Editing a nanobody against Immunity protein 30

A tryptophan stood out on one helix of the target, Immunity protein 30 from Pseudomonadota, offering a broad ring for packing and a nitrogen for hydrogen bonding. The binder was a nanobody of 117 residues, numbered here sequentially rather than by an antibody scheme. Every structure and binding outcome below came from computation, not experiment.

Target sequence, possibly a single domain of the protein: MNRIDLINQLAAISQSDDIIELTAALIDSLSSSSPGVEMLDPILRFMESHPDWDFGLPGPLVHFVEKFYRRGYEEELLKSVQRRPTAHTAWMLNRIINGEKDAITKAKLIGVMQNASQNPSIDSATLERINHFLSLHQQ

Starting binder: QVQLQESGGGLVQAGGSLRLSCAASGSTSSIDILGWYRQAPGKQRELVAVINPLGTNYADSVKGRFTISRDNAKNTVYLQMDSLRPEDTAVYYCNAEGDGPDFEQYWGQGTQVTVSS

The predicted pose of the binder on its target:
Amino acid sequence: MNRIDLINQLAAISQSDDIIELTAALIDSLSSSSPGVEMLDPILRFMESHPDWDFGLPGPLVHFVEKFYRRGYEEELLKSVQRRPTAHTAWMLNRIINGEKDAITKAKLIGVMQNASQNPSIDSATLERINHFLSLHQQ
Amino acid sequence: QVQLQESGGGLVQAGGSLRLSCAASGSTSSIDILGWYRQAPGKQRELVAVINPLGTNYADSVKGRFTISRDNAKNTVYLQMDSLRPEDTAVYYCNAEGDGPDFEQYWGQGTQVTVSS
Repeated sequence: MNRIDLINQLAAISQSDDIIELTAALIDSLSSSSPGVEMLDPILRFMESHPDWDFGLPGPLVHFVEKFYRRGYEEELLKSVQRRPTAHTAWMLNRIINGEKDAITKAKLIGVMQNASQNPSIDSATLERINHFLSLHQQ
Repeated sequence: QVQLQESGGGLVQAGGSLRLSCAASGSTSSIDILGWYRQAPGKQRELVAVINPLGTNYADSVKGRFTISRDNAKNTVYLQMDSLRPEDTAVYYCNAEGDGPDFEQYWGQGTQVTVSS
């Protein structure tokens, strides 16, 4: 499966489908082709464009992209959150913040979350989630 | 690393109730997701319920009968099982997923629930 095939298969999923089942099947097919970090951007952009869809808790898409932790995932996630945060992607960022041991890096990541709360395209449910996560860090 | 210990299983008559507990210990500050899975004889392990910062989710087969809850002060997750049926008979496993950096899953040893007709 190449990047164009991935984009087309994601675009074929509708809200009336079983999104979690279809994305699980898609990720199984993708994983069998030894995918690289270049596959993260289309997945993250798909999630950005559907802020009110339920991708799971956290679900197949999130589990797949998180496998690239320390291998390009962080950079792609930050780009996604800066473009347009969602409840899922803000939660994914909070998971990275919670695991960060370096105080300077952690503060920078919290700063990205703070800036995301000011995004002009942000929906109210996403803003509520970001404010909750920020309160846990009390900075 | 995280260690999970289930308790509260046993034998109960159909229509009865049980409350399962799962105590988490070790490096628990990085635990974001807690859940219950079950495995009946000859079947695959299936999700029963999960709790995380975004909410809770239940398998359709237990919705309205089972309730997951969490006590953060005790690092414990609970599964209240009401209106039990013989088909709920299974080994119930506690599961935890960590935050970064490793995003690892942890499993308990399981507790047997047996519902007699």

That tryptophan was the target's W91. In the starting model, the binder's CDR1 and CDR2 loops gathered around it and the target's L57 and P58, while CDR3 lay along the target's H63, E66, Y69, R95 and N98. Each mutant was made from, and compared with, the best design up to that point, called the working design.

The first edit was E97K in CDR3, where the glutamate had hydrogen-bonded to and packed against the target's H63. When introduced into this binder, E97K was predicted to impair binding. The mutant could not be placed on the target with confidence, so its contacts were unknown. Reversing a charge near the target's positive R95 may have been unfavorable.

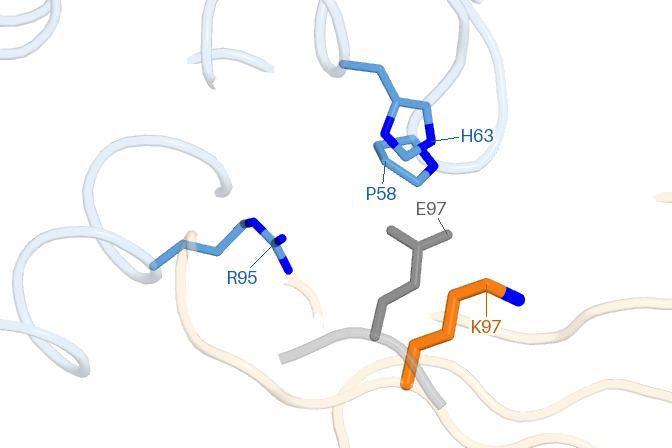
E97K near the target's P58, H63 and R95, with the old side chain gray, the new one orange and target residues blue. These views use one predicted model apiece and draw its polar contacts as dashes; the description keeps to bonds found in a majority of the models.

E97M replaced the same glutamate, the partner of the target's H63, with uncharged methionine. This variant was a worse predicted binder than the working design, and it too lacked a reliable pose. Since no positive charge had been added, losing the carboxylate itself probably mattered.

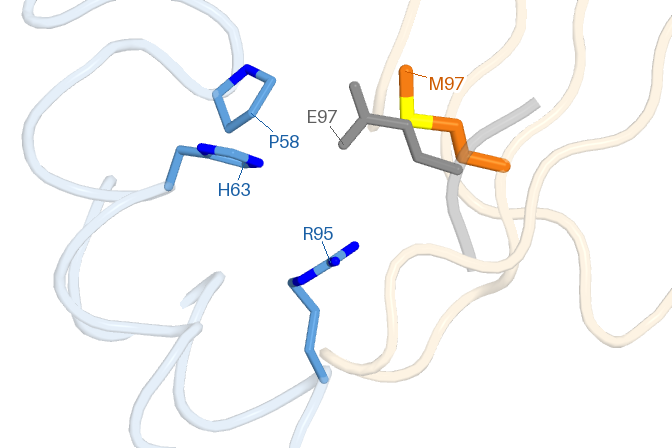
E97M with the target's P58, H63 and R95.

G100T changed a CDR3 glycine whose backbone had hydrogen-bonded to the backbone of the target's R95. The model indicated improved binding. Threonine kept a backbone hydrogen bond with R95 and packed on the target's N98 and G99, while the binder's P101 gained contact with the target's E66. The small branched side chain probably covered surface that glycine had left bare. This mutant became the working design.

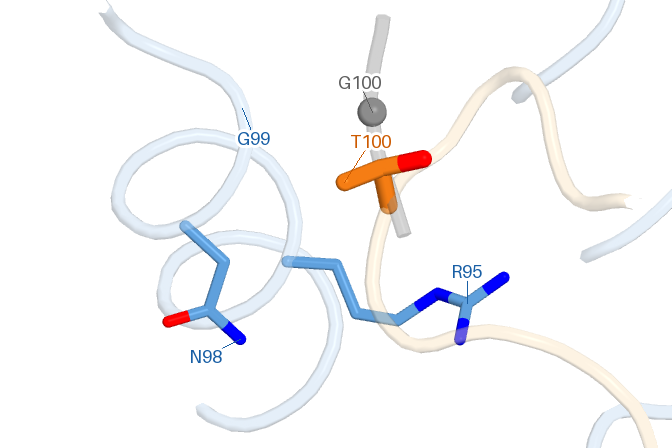
G100T with the target's R95, N98 and G99.

F103L altered a CDR3 phenylalanine that by then rested on the target's H63. With F103L introduced, predicted affinity held about steady. Leucine lay against the target's E66 and K67 instead, suggesting that an aromatic ring was not essential here. The working design kept F103.

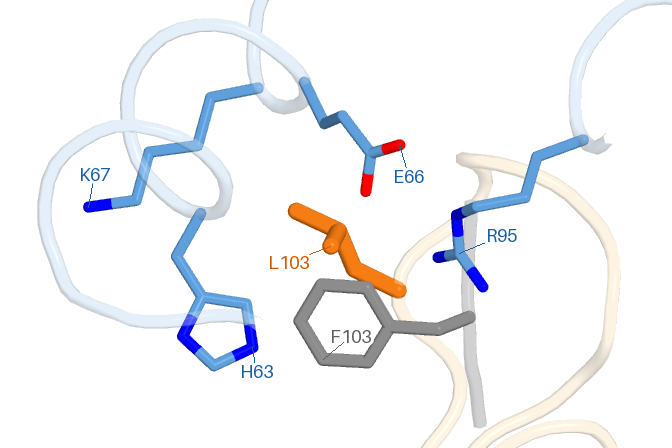
F103L with the target's H63, E66, K67 and R95.

L54E put an acid in CDR2, where leucine had packed on the target's A87, H88, W91 and R129. The edit barely moved predicted binding. Glutamate formed a salt bridge with R129 and packed on it and the target's F133. However, the binder's D32 lost its bonds to the target's W91 and R95, and the binder's N52 left W91. Gains and losses apparently cancelled, and leucine stayed.

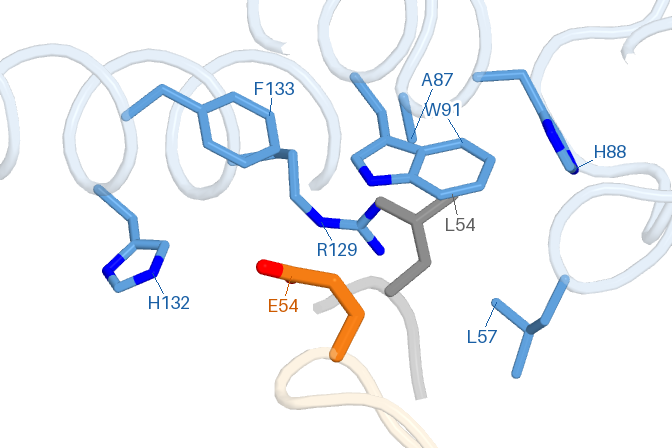
L54E among the target's A87, H88, W91, R129 and F133.

N57R lengthened a CDR2 residue that had hydrogen-bonded to the target's D54 and packed on its L57. Next to the working design, this variant was predicted to bind better. Arginine made a salt bridge with D54 and lay against the target's I20 and L57, although the binder's E97 lost its hydrogen bond to the target's H63. A long hydrocarbon stem with a positive tip plausibly suited an acid set beside hydrophobic residues. The edit was carried forward.

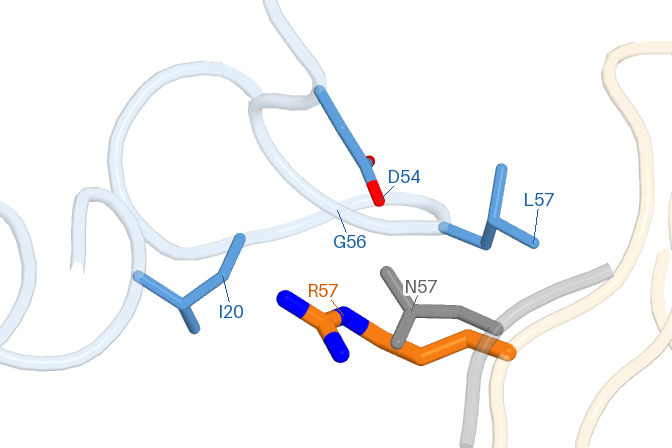
N57R with the target's I20, D54, G56 and L57.

P53G removed a CDR2 proline that had packed on the target's W91 and F133 and made a backbone hydrogen bond to its R129. In this binder, the edit was expected to weaken binding. Glycine kept the hydrogen bond but lost the packing, and contacts shifted in CDR1 and CDR3. Proline's ring probably both fitted the aromatic surface and stiffened the loop.

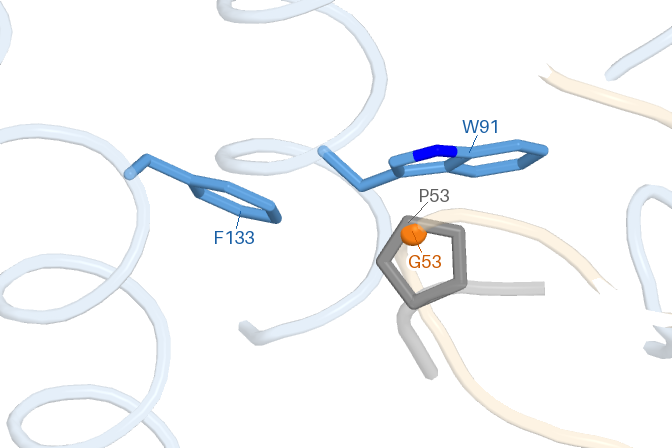
P53G beside the target's W91 and F133.

G98S added a small side chain to a CDR3 glycine that had a backbone hydrogen bond to the target's R95. The variant was computed to be a worse binder than the working design. Serine kept that bond, and the contacts offered no explanation for the decline.

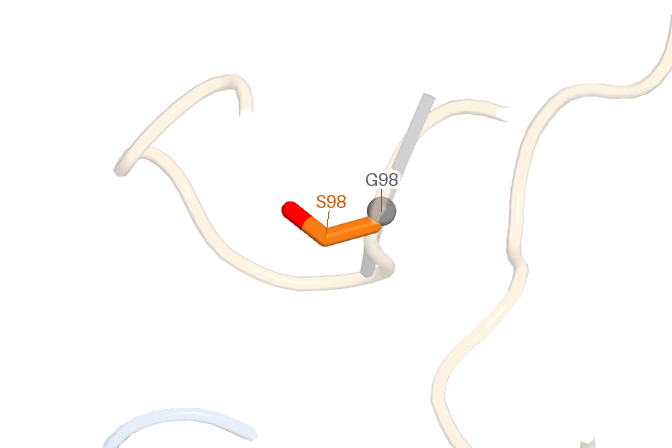
G98S, with no target residue close enough to be drawn.

P101L replaced a CDR3 proline nestled against the target's E66, Y69, R95 and I96. Modelled binding was far worse. Leucine still touched E66, Y69 and R95 but missed I96, and the binder's G98 and T100 lost their backbone hydrogen bonds to R95. Proline restricts its own backbone, so it had probably held its neighbors in position.

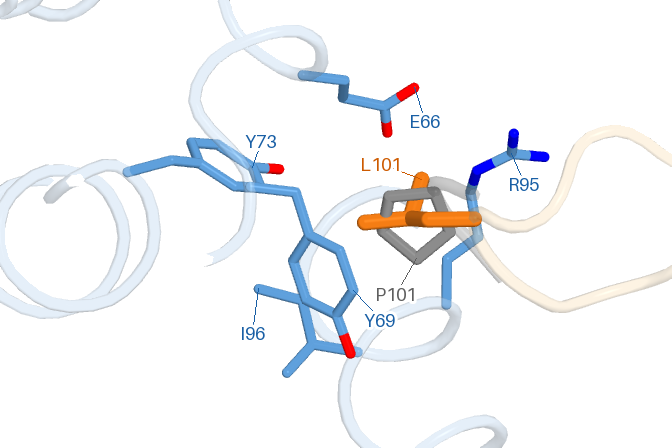
P101L with the target's E66, Y69, R95 and I96.

P101N put a polar residue in place of that proline on the target's E66, Y69, R95 and I96. With it, predicted affinity fell sharply. Asparagine hydrogen-bonded to the target's Y69 and the backbone of its G99, but the binder's G98, D99 and T100 lost backbone hydrogen bonds to the target's R95 and N98. Hydrophobic and polar replacements had disturbed the same stretch, pointing to proline's shape as the likely requirement.

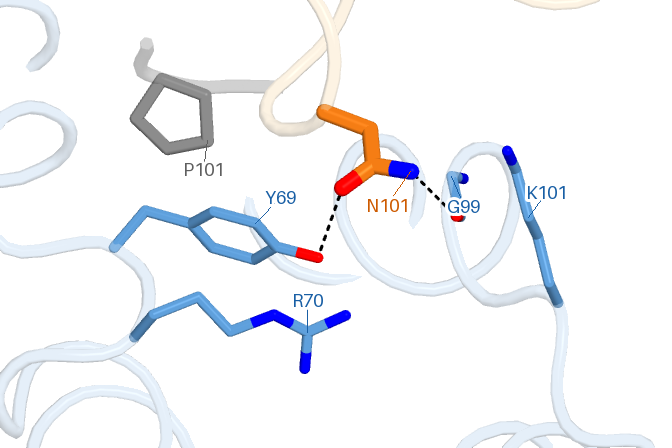
P101N near the target's Y69, R70 and G99, with the old binder laid onto the new pose.

T100G restored the original glycine where threonine had packed on the target's N98 and G99 and made a backbone hydrogen bond to its R95. The reversal was worth a look, because it lowered predicted binding. Glycine still bonded to R95, but the packing vanished and neighboring contacts loosened. The binder's E97 regained the target's H63 while coming close to the like-charged E66 of the target. This supported the earlier reading of threonine's role.

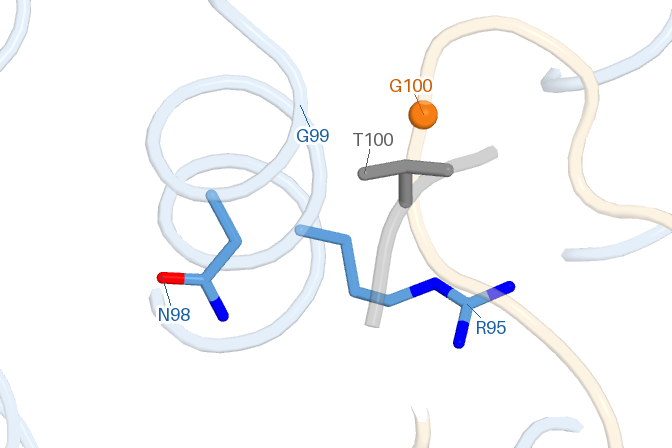
T100G with the target's R95, N98 and G99.

I33Q changed a CDR1 isoleucine that had packed on the target's P58 and W91. Compared with the working design, the variant was predicted to bind about equally well. Glutamine only grazed the target's L57 and P58, so the isoleucine's packing seemed to contribute little. The edit was not kept.

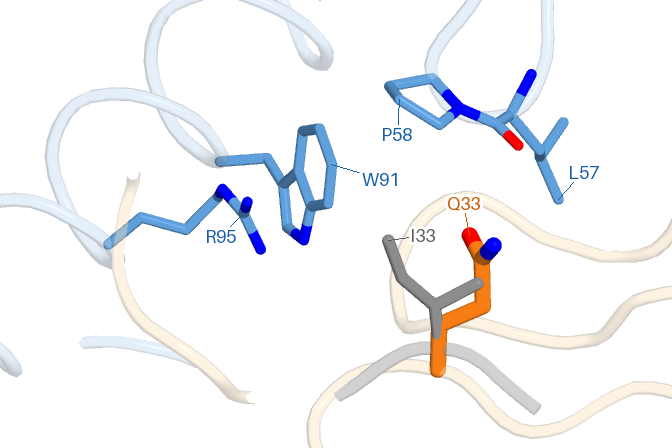
I33Q with the target's L57, P58, W91 and R95.

G98T returned to the CDR3 glycine with a backbone hydrogen bond to the target's R95. When introduced, it improved predicted binding. Threonine itself scarcely touched R95. Instead, the binder's D99 gained packing and a hydrogen bond with the target's W91, and the binder's framework residue L47 reached the target's L57. Meanwhile the binder's D32 let go of W91 and R95, and its N52 left L57. The benefit was probably indirect: threonine's branch, which serine lacks, may have favored a different loop shape. This mutant became the working design.

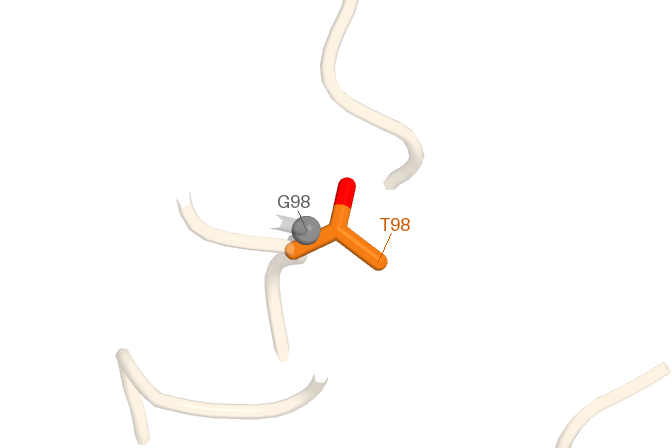
G98T, with no target residue near enough to be shown.

D102E lengthened a CDR3 aspartate that had rested on the target's Y69. The variant was a poorer predicted binder than the working design. Glutamate still packed on Y69, and the binder's R57 picked up the target's I20, so the contacts did not account for the result.

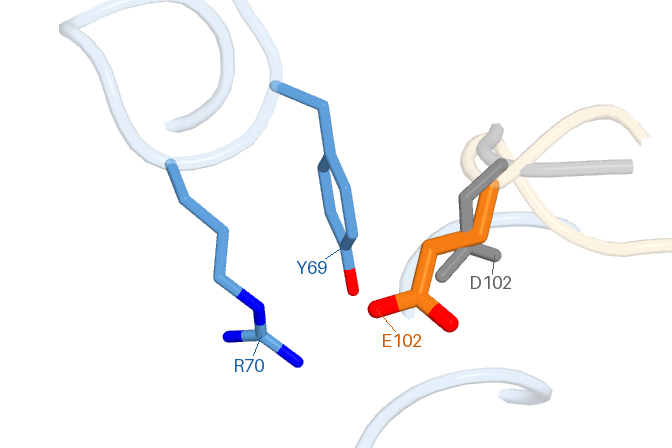
D102E with the target's Y69 and R70.

P53G was tried on the updated working design, where the proline still packed on the target's W91 and F133 and bonded through its backbone to the target's R129. The model indicated impaired binding. Only the backbone bond survived at this position. Despite some gains elsewhere, the binder's L47, L54 and D99 lost contacts with the target's L57, R129 and W91, respectively. The proline's ring thus appeared useful in both settings.

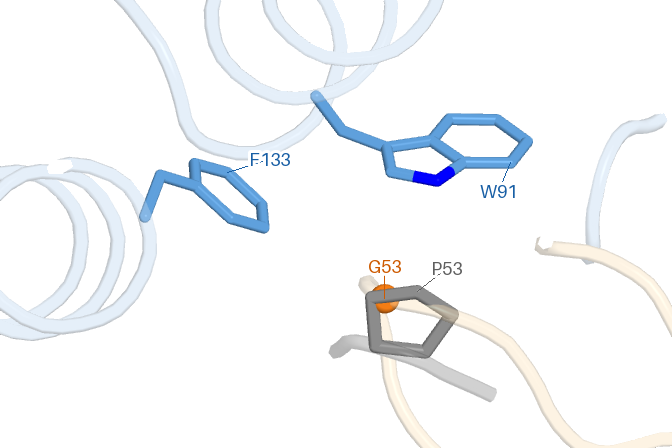
P53G in the updated design, beside the target's W91 and F133.

E97K was also revisited, now that the glutamate only brushed the target's P58, H63 and R95. With lysine introduced, predicted affinity fell. It made no lasting target contact. The binder's D32 returned to the target's W91 and R95, while the binder's D99 left W91 and its L47 left the target's L57. The glutamate may therefore have helped through its charge or the loop's shape, more than through any particular bond.

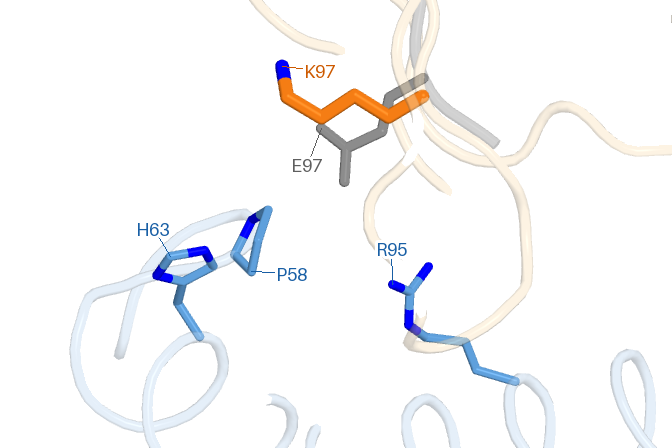
E97K in the updated design, with the target's P58, H63 and R95.

T28I changed a CDR1 threonine that had no stable contact with the target. This edit was predicted to impair binding. Isoleucine made no stable contact either, leaving the result unexplained.

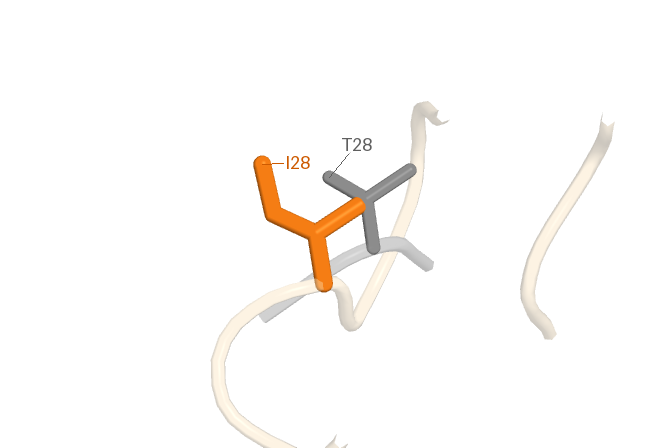
T28I, with no target residue within drawing range.

The best design overall carried N57R, G98T and G100T. It was predicted to bind far better than the starting nanobody, with moderate confidence in the modelled interface.

Final binder: QVQLQESGGGLVQAGGSLRLSCAASGSTSSIDILGWYRQAPGKQRELVAVINPLGTRYADSVKGRFTISRDNAKNTVYLQMDSLRPEDTAVYYCNAETDTPDFEQYWGQGTQVTVSS

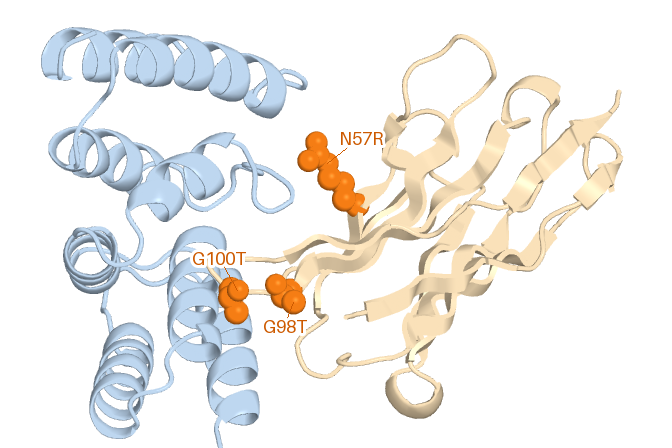
The final complex, with the target pale blue, the binder pale orange and side chains that differ from the start as orange spheres.

Taken together, the predictions favored a binder that covered the target's W91 and held CDR3 against the target's R95 and N98. Prolines carried much of this: the binder's P53 on the target's W91 and F133, and above all the binder's P101 on the target's E66, Y69, R95 and I96. The models preferred arginine at binder position 57, beside the target's D54 and L57, and small, branched threonine at binder positions 98 and 100. Between those threonines, the binder's D99 linked the target's W91, R95 and N98, although it was never itself edited.

Binder positions 33, 54 and 103 each tolerated the replacement tried. The predictions argued against replacing either proline, giving up the acid at binder position 97, or using serine at 98, glycine at 100, glutamate at 102 or isoleucine at 28. Above all, they favored side chains that fitted the target while preserving the loop's backbone contacts, and a new hydrogen bond or salt bridge was no guarantee of better predicted binding.